# Recognizing a helical surface on an AraC family regulator

A partly oily, partly charged protein surface poses a double problem: a binder must shield the nonpolar side chains from water without stranding the polar groups beside them. Such was the site on this target, an AraC family transcriptional regulator from Actinomycetota, possibly a single domain of the full protein. One helix presented Phe9, Leu12, Ile13, Leu17 and Leu19, while another stretch of the chain mixed Ile56 and Val64 with Glu53, Glu54, Asp60 and Arg63.

Target sequence: MHAGVRDQFQDLIISGLLLSQRHNYSNSIGSRVEPAAPRSVRLAIQACEASPEEPITVTDMARVAGVSIRSLQDGFKKYVGMSPTEYLRDVRLNRVREDLLSERALNTSIADIAFSWGFTHLGRFAKTYHDRFGELPSETLRR

The starting design was a helical minibinder of 76 residues that met the site mainly through its third and fourth helices.

Starting sequence: MEPSRKEILEVFLEIAKRVREGGKVRGRFKDIREFIREKLNVDPEKARPLALFARILIKENIDLAIEVLEELLEEA

All structures and binding outcomes described here were computed, and none was measured in the laboratory. Each variant was made from, and compared with, the best design up to that point, called the current lead.

## P49L, L64M and L73I

The first variant combined P49L, L64M and L73I, and it outperformed the starting design in silico. In the binder's third helix, Pro49 had touched only the target's Arg63, whereas leucine also reached Leu19 and Val64. Met64, in the fourth helix, kept the target's Arg6 and Phe9 and exchanged Val5 for Met1. Position 73 had no lasting contact in either form. The binder's Glu45 also gained a salt bridge to Arg63.

Wider nonpolar coverage by Leu49 was a plausible benefit, although no substitution was tested alone. All three entered the current lead.

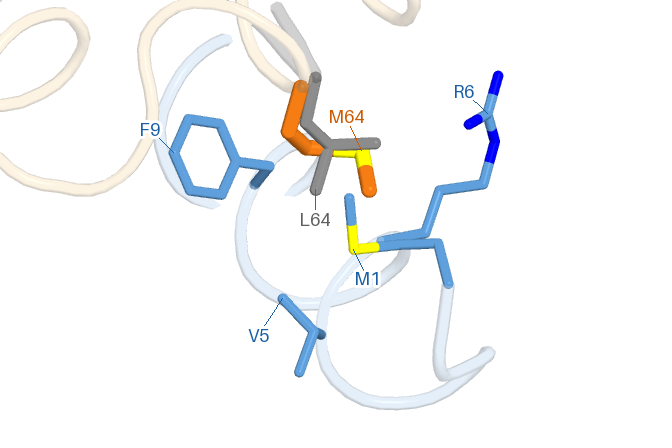
L64M beside target Met1, Val5, Arg6 and Phe9, with the old side chain in gray, the new one in orange and target residues in blue. Each close-up shows one of several predicted models, with close polar atoms joined by dashes; the description keeps to bonds found in a majority of the models.

## F12W

F12W was predicted to be severely damaging. Phe12, in the binder's first helix, had made no persistent contact with the target, and the tryptophan variant yielded no reliable complex. The larger ring may have been hard to accommodate in this particular sequence, but the contacts offered no explanation. Phenylalanine stayed.

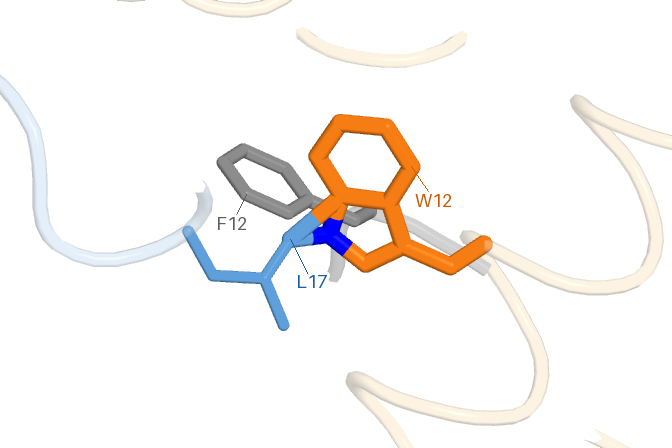
F12W near target Leu17.

## F53T

With F53T, predicted binding was reduced. Phe53 projected from the third helix onto the target's Leu12, Ser15, Gly16, Leu19 and Val64. Because glycine has no side chain, it leaves room for a broad ring to approach a helix closely. The short, polar threonine probably could not fill that space, and its variant could not be placed with confidence. It was discarded.

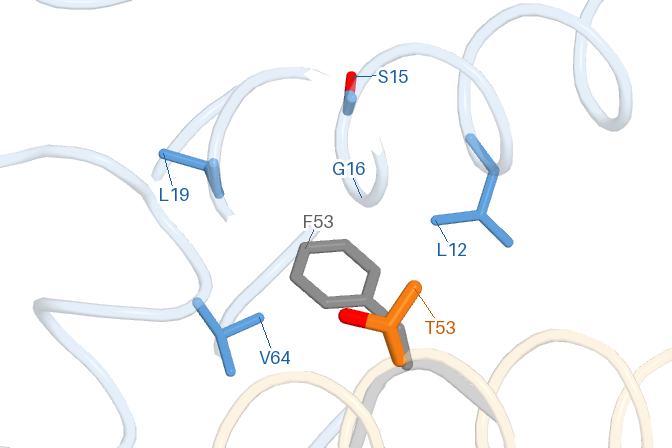
F53T overlaid on the earlier pose, with target Leu12, Ser15, Gly16, Leu19 and Val64.

## V25E

The substitution V25E was predicted to be beneficial and was carried forward. Neither residue at this binder loop position made steady contact with the target, and the only interface change was that the binder's Arg5 lost its contact with Gln21. Glutamate may have suited the loop better than valine, but the contacts did not account for the gain.

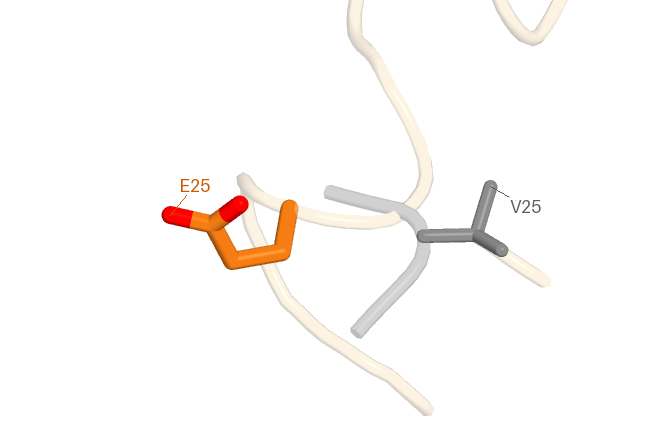
V25E with the old binder overlaid on the new pose and no target residue close enough to be drawn.

## L50E

The L50E variant underperformed the current lead in silico. Leu50, in the third helix, had rested against the target's Ser20. Glutamate added a contact with Gly16 and hydrogen bonds to both the side chain and backbone of Ser20, while the binder's Arg48 lost its packing against Asp60. The new bonds perhaps failed to repay the cost of drawing a carboxylate out of water. Leucine was retained.

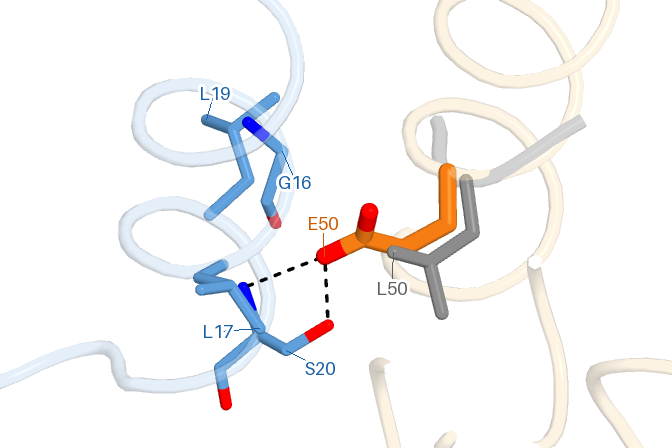
L50E with target Gly16, Leu17, Leu19 and Ser20.

## L9K, F29I and L69K

Together, L9K, F29I and L69K were predicted to be strongly deleterious. The binder's Leu9 and Leu69 had covered the target's Leu17 and Ile13, respectively, and Phe29 in the second helix had lain against Glu54. No dependable binding geometry emerged. Placing charged lysines on nonpolar partners was a likely liability, though it could not be separated from the change at position 29. None was kept.

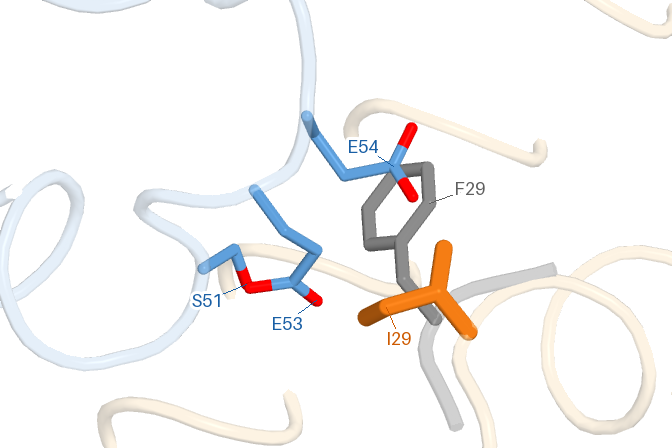
F29I overlaid on the earlier pose, with target Ser51, Glu53 and Glu54.

## I8N, F29M and F53Y

When I8N, F29M and F53Y were introduced, predicted binding was sharply reduced, and the docking became uncertain. Asparagine replaced a first-helix isoleucine that had contacted the target's Leu17, methionine replaced the ring beside Glu54, and tyrosine added a hydroxyl to the ring lying over Gly16 and Leu19. Polar groups at nonpolar contacts may have been costly, but no single cause could be assigned. The current lead stood.

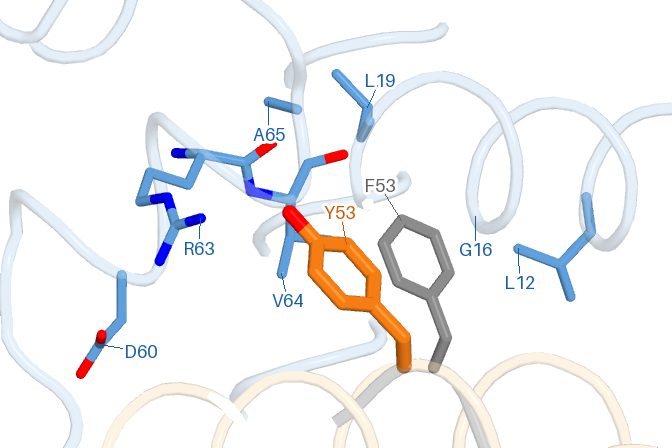
F53Y overlaid on the earlier pose, with target residues including Leu12, Gly16, Leu19 and Val64.

## E45D

E45D was predicted to be neutral. The third-helix Glu45 had formed a salt bridge with the target's Arg63, which aspartate, shorter by a methylene group, only grazed. The binder's Arg5 meanwhile regained Gln21. The ion pair apparently contributed little, as is common where charges remain hydrated. The substitution was not adopted.

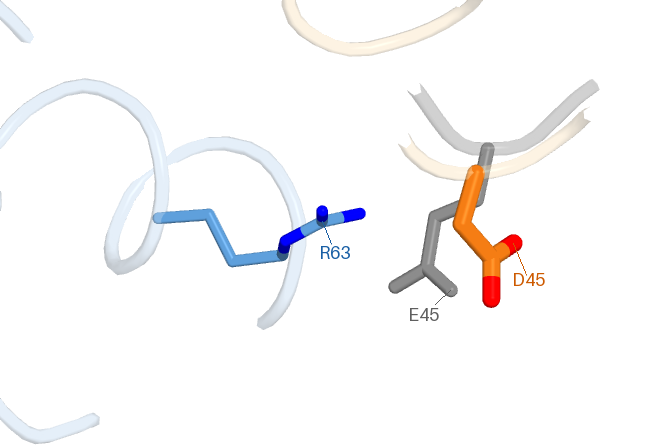
E45D beside target Arg63.

## L52A, F53M and E71D

A variant bearing L52A, F53M and E71D underperformed by a wide margin in silico and had no trustworthy bound arrangement. Alanine trimmed the binder leucine that had met the target's Ile56 and Val64, and methionine replaced the flat neighboring ring with a flexible chain. Aspartate shortened the fourth-helix glutamate paired with the target's Arg6. Any of these could have loosened the fit, and all were dropped.

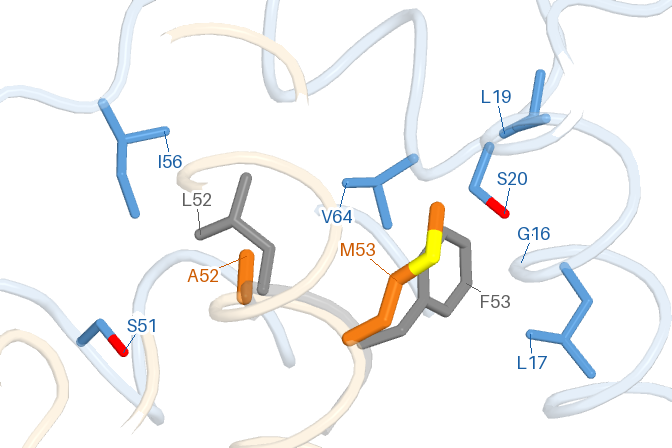
F53M and L52A with target residues including Gly16, Leu19, Ile56 and Val64.

## F29L and E45V

The pairing of F29L with E45V was predicted to be advantageous. Leu29 kept the contact with the target's Glu54 and added a backbone hydrogen bond, perhaps because a smaller side chain allowed a closer approach. Val45 leaned against Arg63 without a salt bridge, further suggesting that this ion pair was dispensable. Elsewhere, the binder's Ile8 gained contact with Gln21, and Leu52 with Asp60. Both substitutions joined the current lead, their separate contributions unresolved.

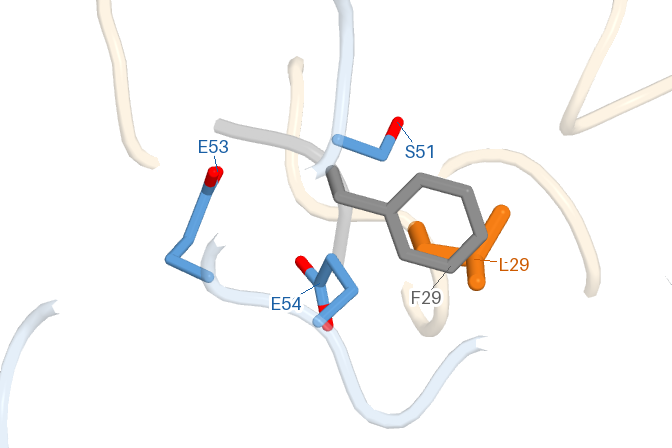
F29L with target Ser51, Glu53 and Glu54.

## E2R, R55Y and E67L

E2R, R55Y and E67L in combination were predicted to be highly damaging, with no credible complex obtained. Glu2, near the binder's amino terminus, had only brushed the target's His23. Arg55, however, had formed hydrogen bonds to Ser51 and the Ala50 backbone as well as a salt bridge with Glu53, and Glu67 had paired with Arg6. Tyrosine and leucine could not reproduce those charge pairs, a plausible but unisolated cause. The variant was set aside.

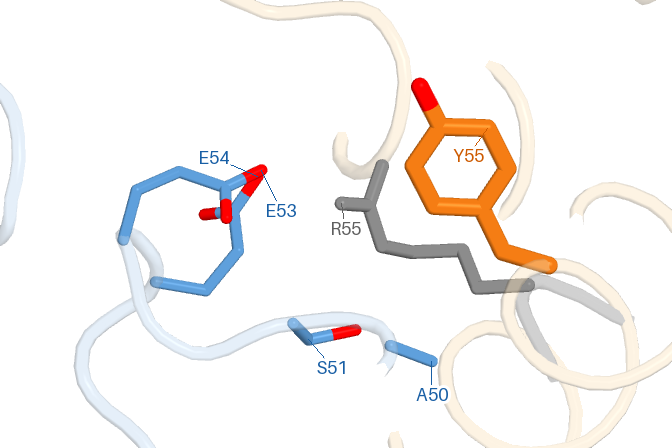
R55Y overlaid on the earlier pose, with target Ala50, Ser51, Glu53 and Glu54.

## E60L and M64W

After E60L and M64W, predicted binding was essentially unchanged. Leu60, at the end of the binder's third helix, touched the target's Phe9 as glutamate had. Trp64 kept Phe9 and traded Arg6 for Met1 and Val5. The binder's Glu67 and Val68 also reached Met1, and its Arg5 reached Leu17, but its Lys46 lost a hydrogen bond to the Ser20 backbone. Added nonpolar bulk thus brought no evident net benefit, and neither substitution was retained.

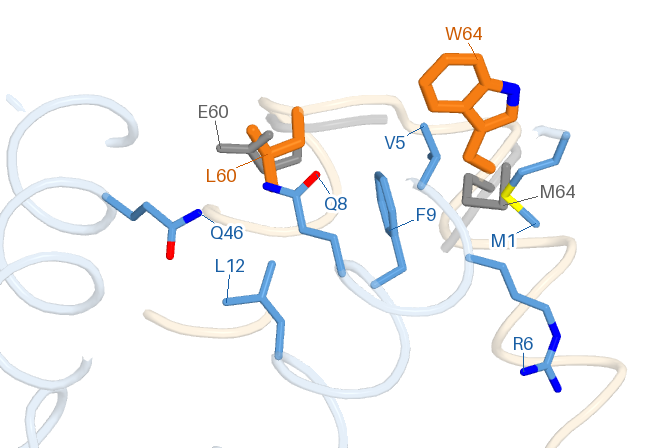
M64W and E60L with target residues including Met1, Val5, Arg6 and Phe9.

## R5P

R5P was predicted to be tolerated, with no appreciable gain or loss. Arginine and proline both made only glancing contact with the target's Leu17 and Gln21. Position 5 lay at the start of the binder's first helix, where proline usually does little harm. The current lead kept arginine.

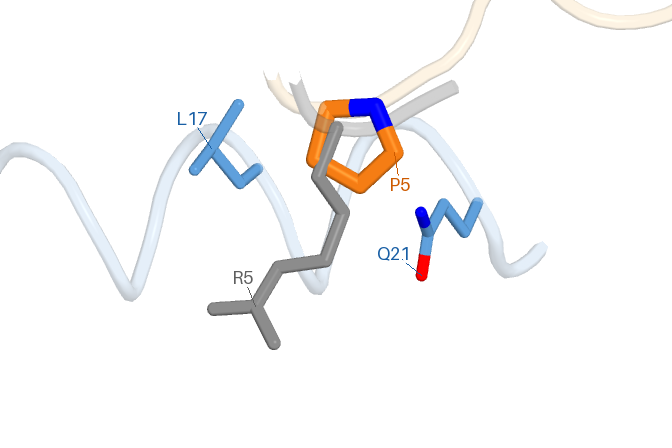
R5P near target Leu17 and Gln21.

## L29M and E71L

The variant with L29M and E71L fell far below the current lead in silico and could not be docked reliably. Leu29 had lain against the target's Glu54 and formed a backbone hydrogen bond with it, and Glu71 had formed a salt bridge with Arg6. Methionine could in principle preserve a backbone bond, whereas leucine could not pair with arginine. That cast suspicion on E71L without clearing L29M. Both were abandoned.

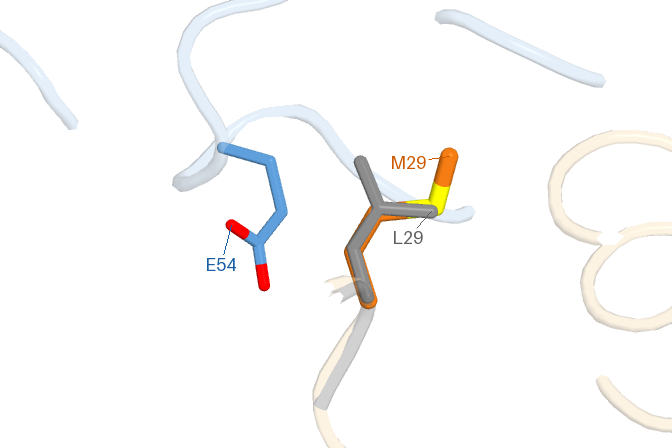
L29M overlaid on the earlier pose, with target Glu54.

## L52D

On its own, L52D was predicted to be severely deleterious. The binder's Leu52 had sat against the target's Ile56, Asp60 and Val64, and the aspartate variant found no well-defined position. A carboxylate there would probably have been both dehydrated by nonpolar neighbors and repelled by Asp60. Leucine remained.

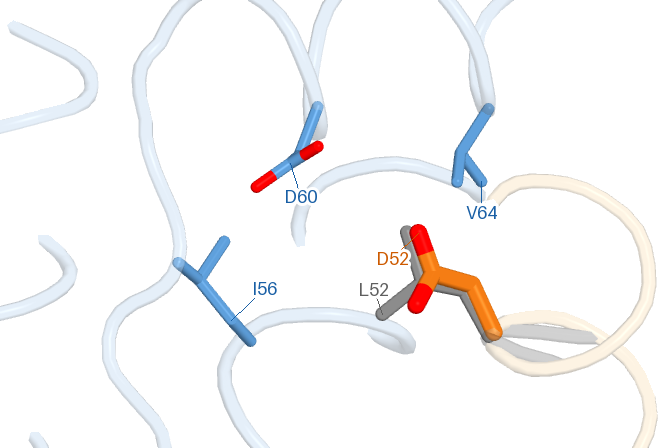
L52D overlaid on the earlier pose, with target Ile56, Asp60 and Val64.

## N61G and L72M

With N61G and L72M, predicted binding was improved. In the loop between the binder's last two helices, Asn61 had contacted the target's Phe9, which glycine scarcely reached. Met72 kept leucine's contacts with Gln10 and Ile13. The binder's Val68 gained contact with Phe9 as Leu57 lost it, and Lys59 came near the target's like-charged Arg95.

Glycine may have eased the turn, but the contacts gave no clear reason for the gain. Both substitutions were carried forward.

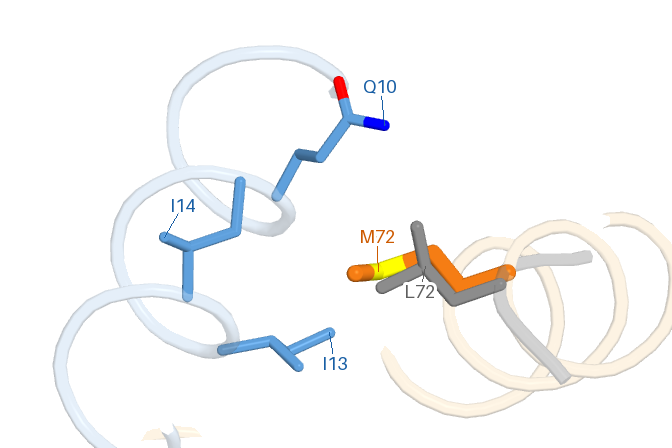
L72M with target Gln10, Ile13 and Ile14.

## L52D, E60Y and G61A

The combination of L52D, E60Y and G61A was predicted to be very damaging, and its placement on the target was uncertain. Aspartate again replaced the binder leucine facing Ile56, Asp60 and Val64, while the other changes fell beside the target's Phe9. L52D alone had been enough for a large loss in the preceding lead, so little could be learned about Tyr60 or Ala61. None was adopted.

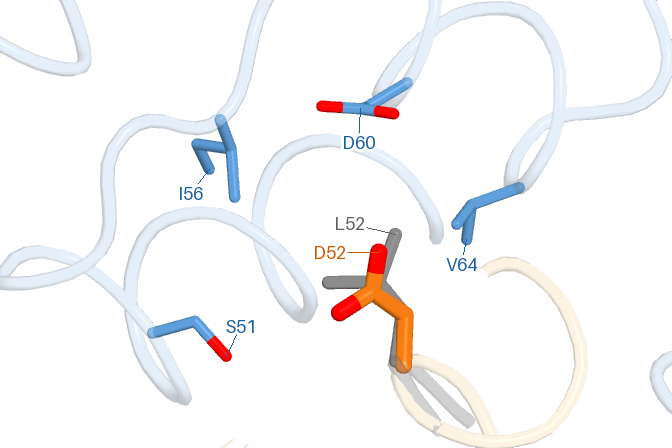
L52D overlaid on the earlier pose, with target Ser51, Ile56, Asp60 and Val64.

## F12W

Applied to the current lead, F12W outperformed it in silico and was retained. Whereas the binder's Phe12 had no stable contact, tryptophan reached the target's Ile13, Gly16 and Leu17, plausibly covering more of that nonpolar helix face.

The same substitution had been predicted to be severely damaging before V25E, F29L, E45V, N61G and L72M were present. Its effect therefore appeared to depend on the surrounding sequence, although which difference mattered was unknown.

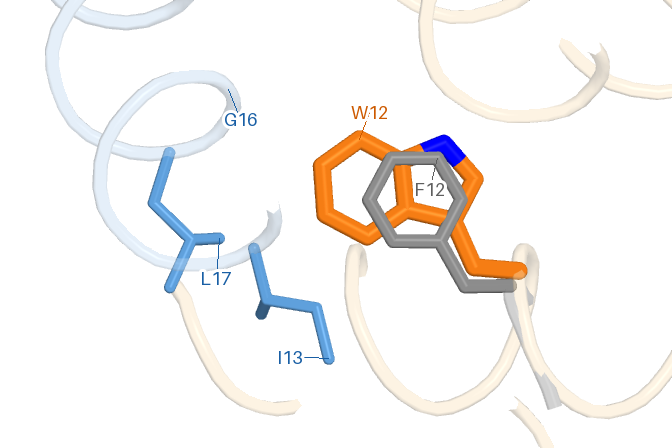
F12W with target Ile13, Gly16 and Leu17.

## The resulting design

This last variant was the best overall. It carried F12W, V25E, F29L, E45V, P49L, N61G, L64M, L72M and L73I, had a confidently modelled interface, and far outperformed the starting design in silico.

Final sequence: MEPSRKEILEVWLEIAKRVREGGKERGRLKDIREFIREKLNVDPVKARLLALFARILIKEGIDMAIEVLEEMIEEA

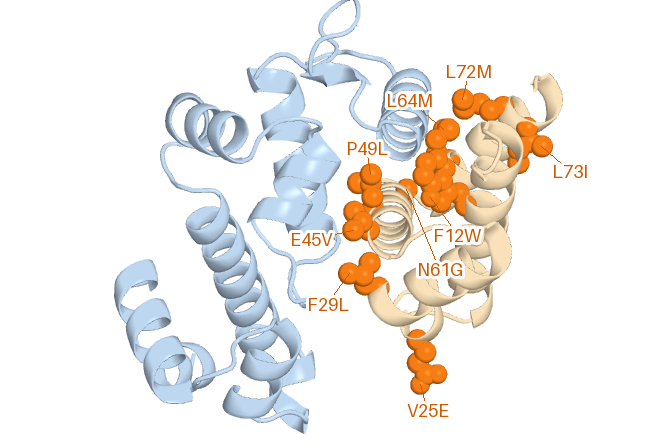
The whole final complex, with the target in pale blue, the binder in pale orange and side chains that differ from the start as orange spheres.

## What the site asked of a binder

The predictions favored a broad nonpolar center. Its best-supported positions were the binder's Phe53, a flat ring over the target's Gly16 and Leu19, and Leu52, an aliphatic side chain against Val64. Leucine was preferred to glutamate at position 50, and tryptophan at position 12 extended the coverage, though only in the later sequence. The binder's Ile8, Leu9, Leu49, Ile56, Leu57, Met64, Val68, Leu69 and Met72 completed this surface, but none was tested individually.

Around that center, the favored designs kept Arg55 opposite the target's Glu53, Arg48 opposite Asp60, and Glu67 and Glu71 opposite Arg6. Variants that altered binder position 55, 67 or 71 were predicted to bind far worse, always alongside other substitutions. Charge appeared unnecessary at position 45, and extra nonpolar bulk at positions 60 and 64 offered no net gain.

The predictions argued most directly against a small polar residue at binder position 53 and a carboxylate at position 50 or 52, even one that formed new hydrogen bonds.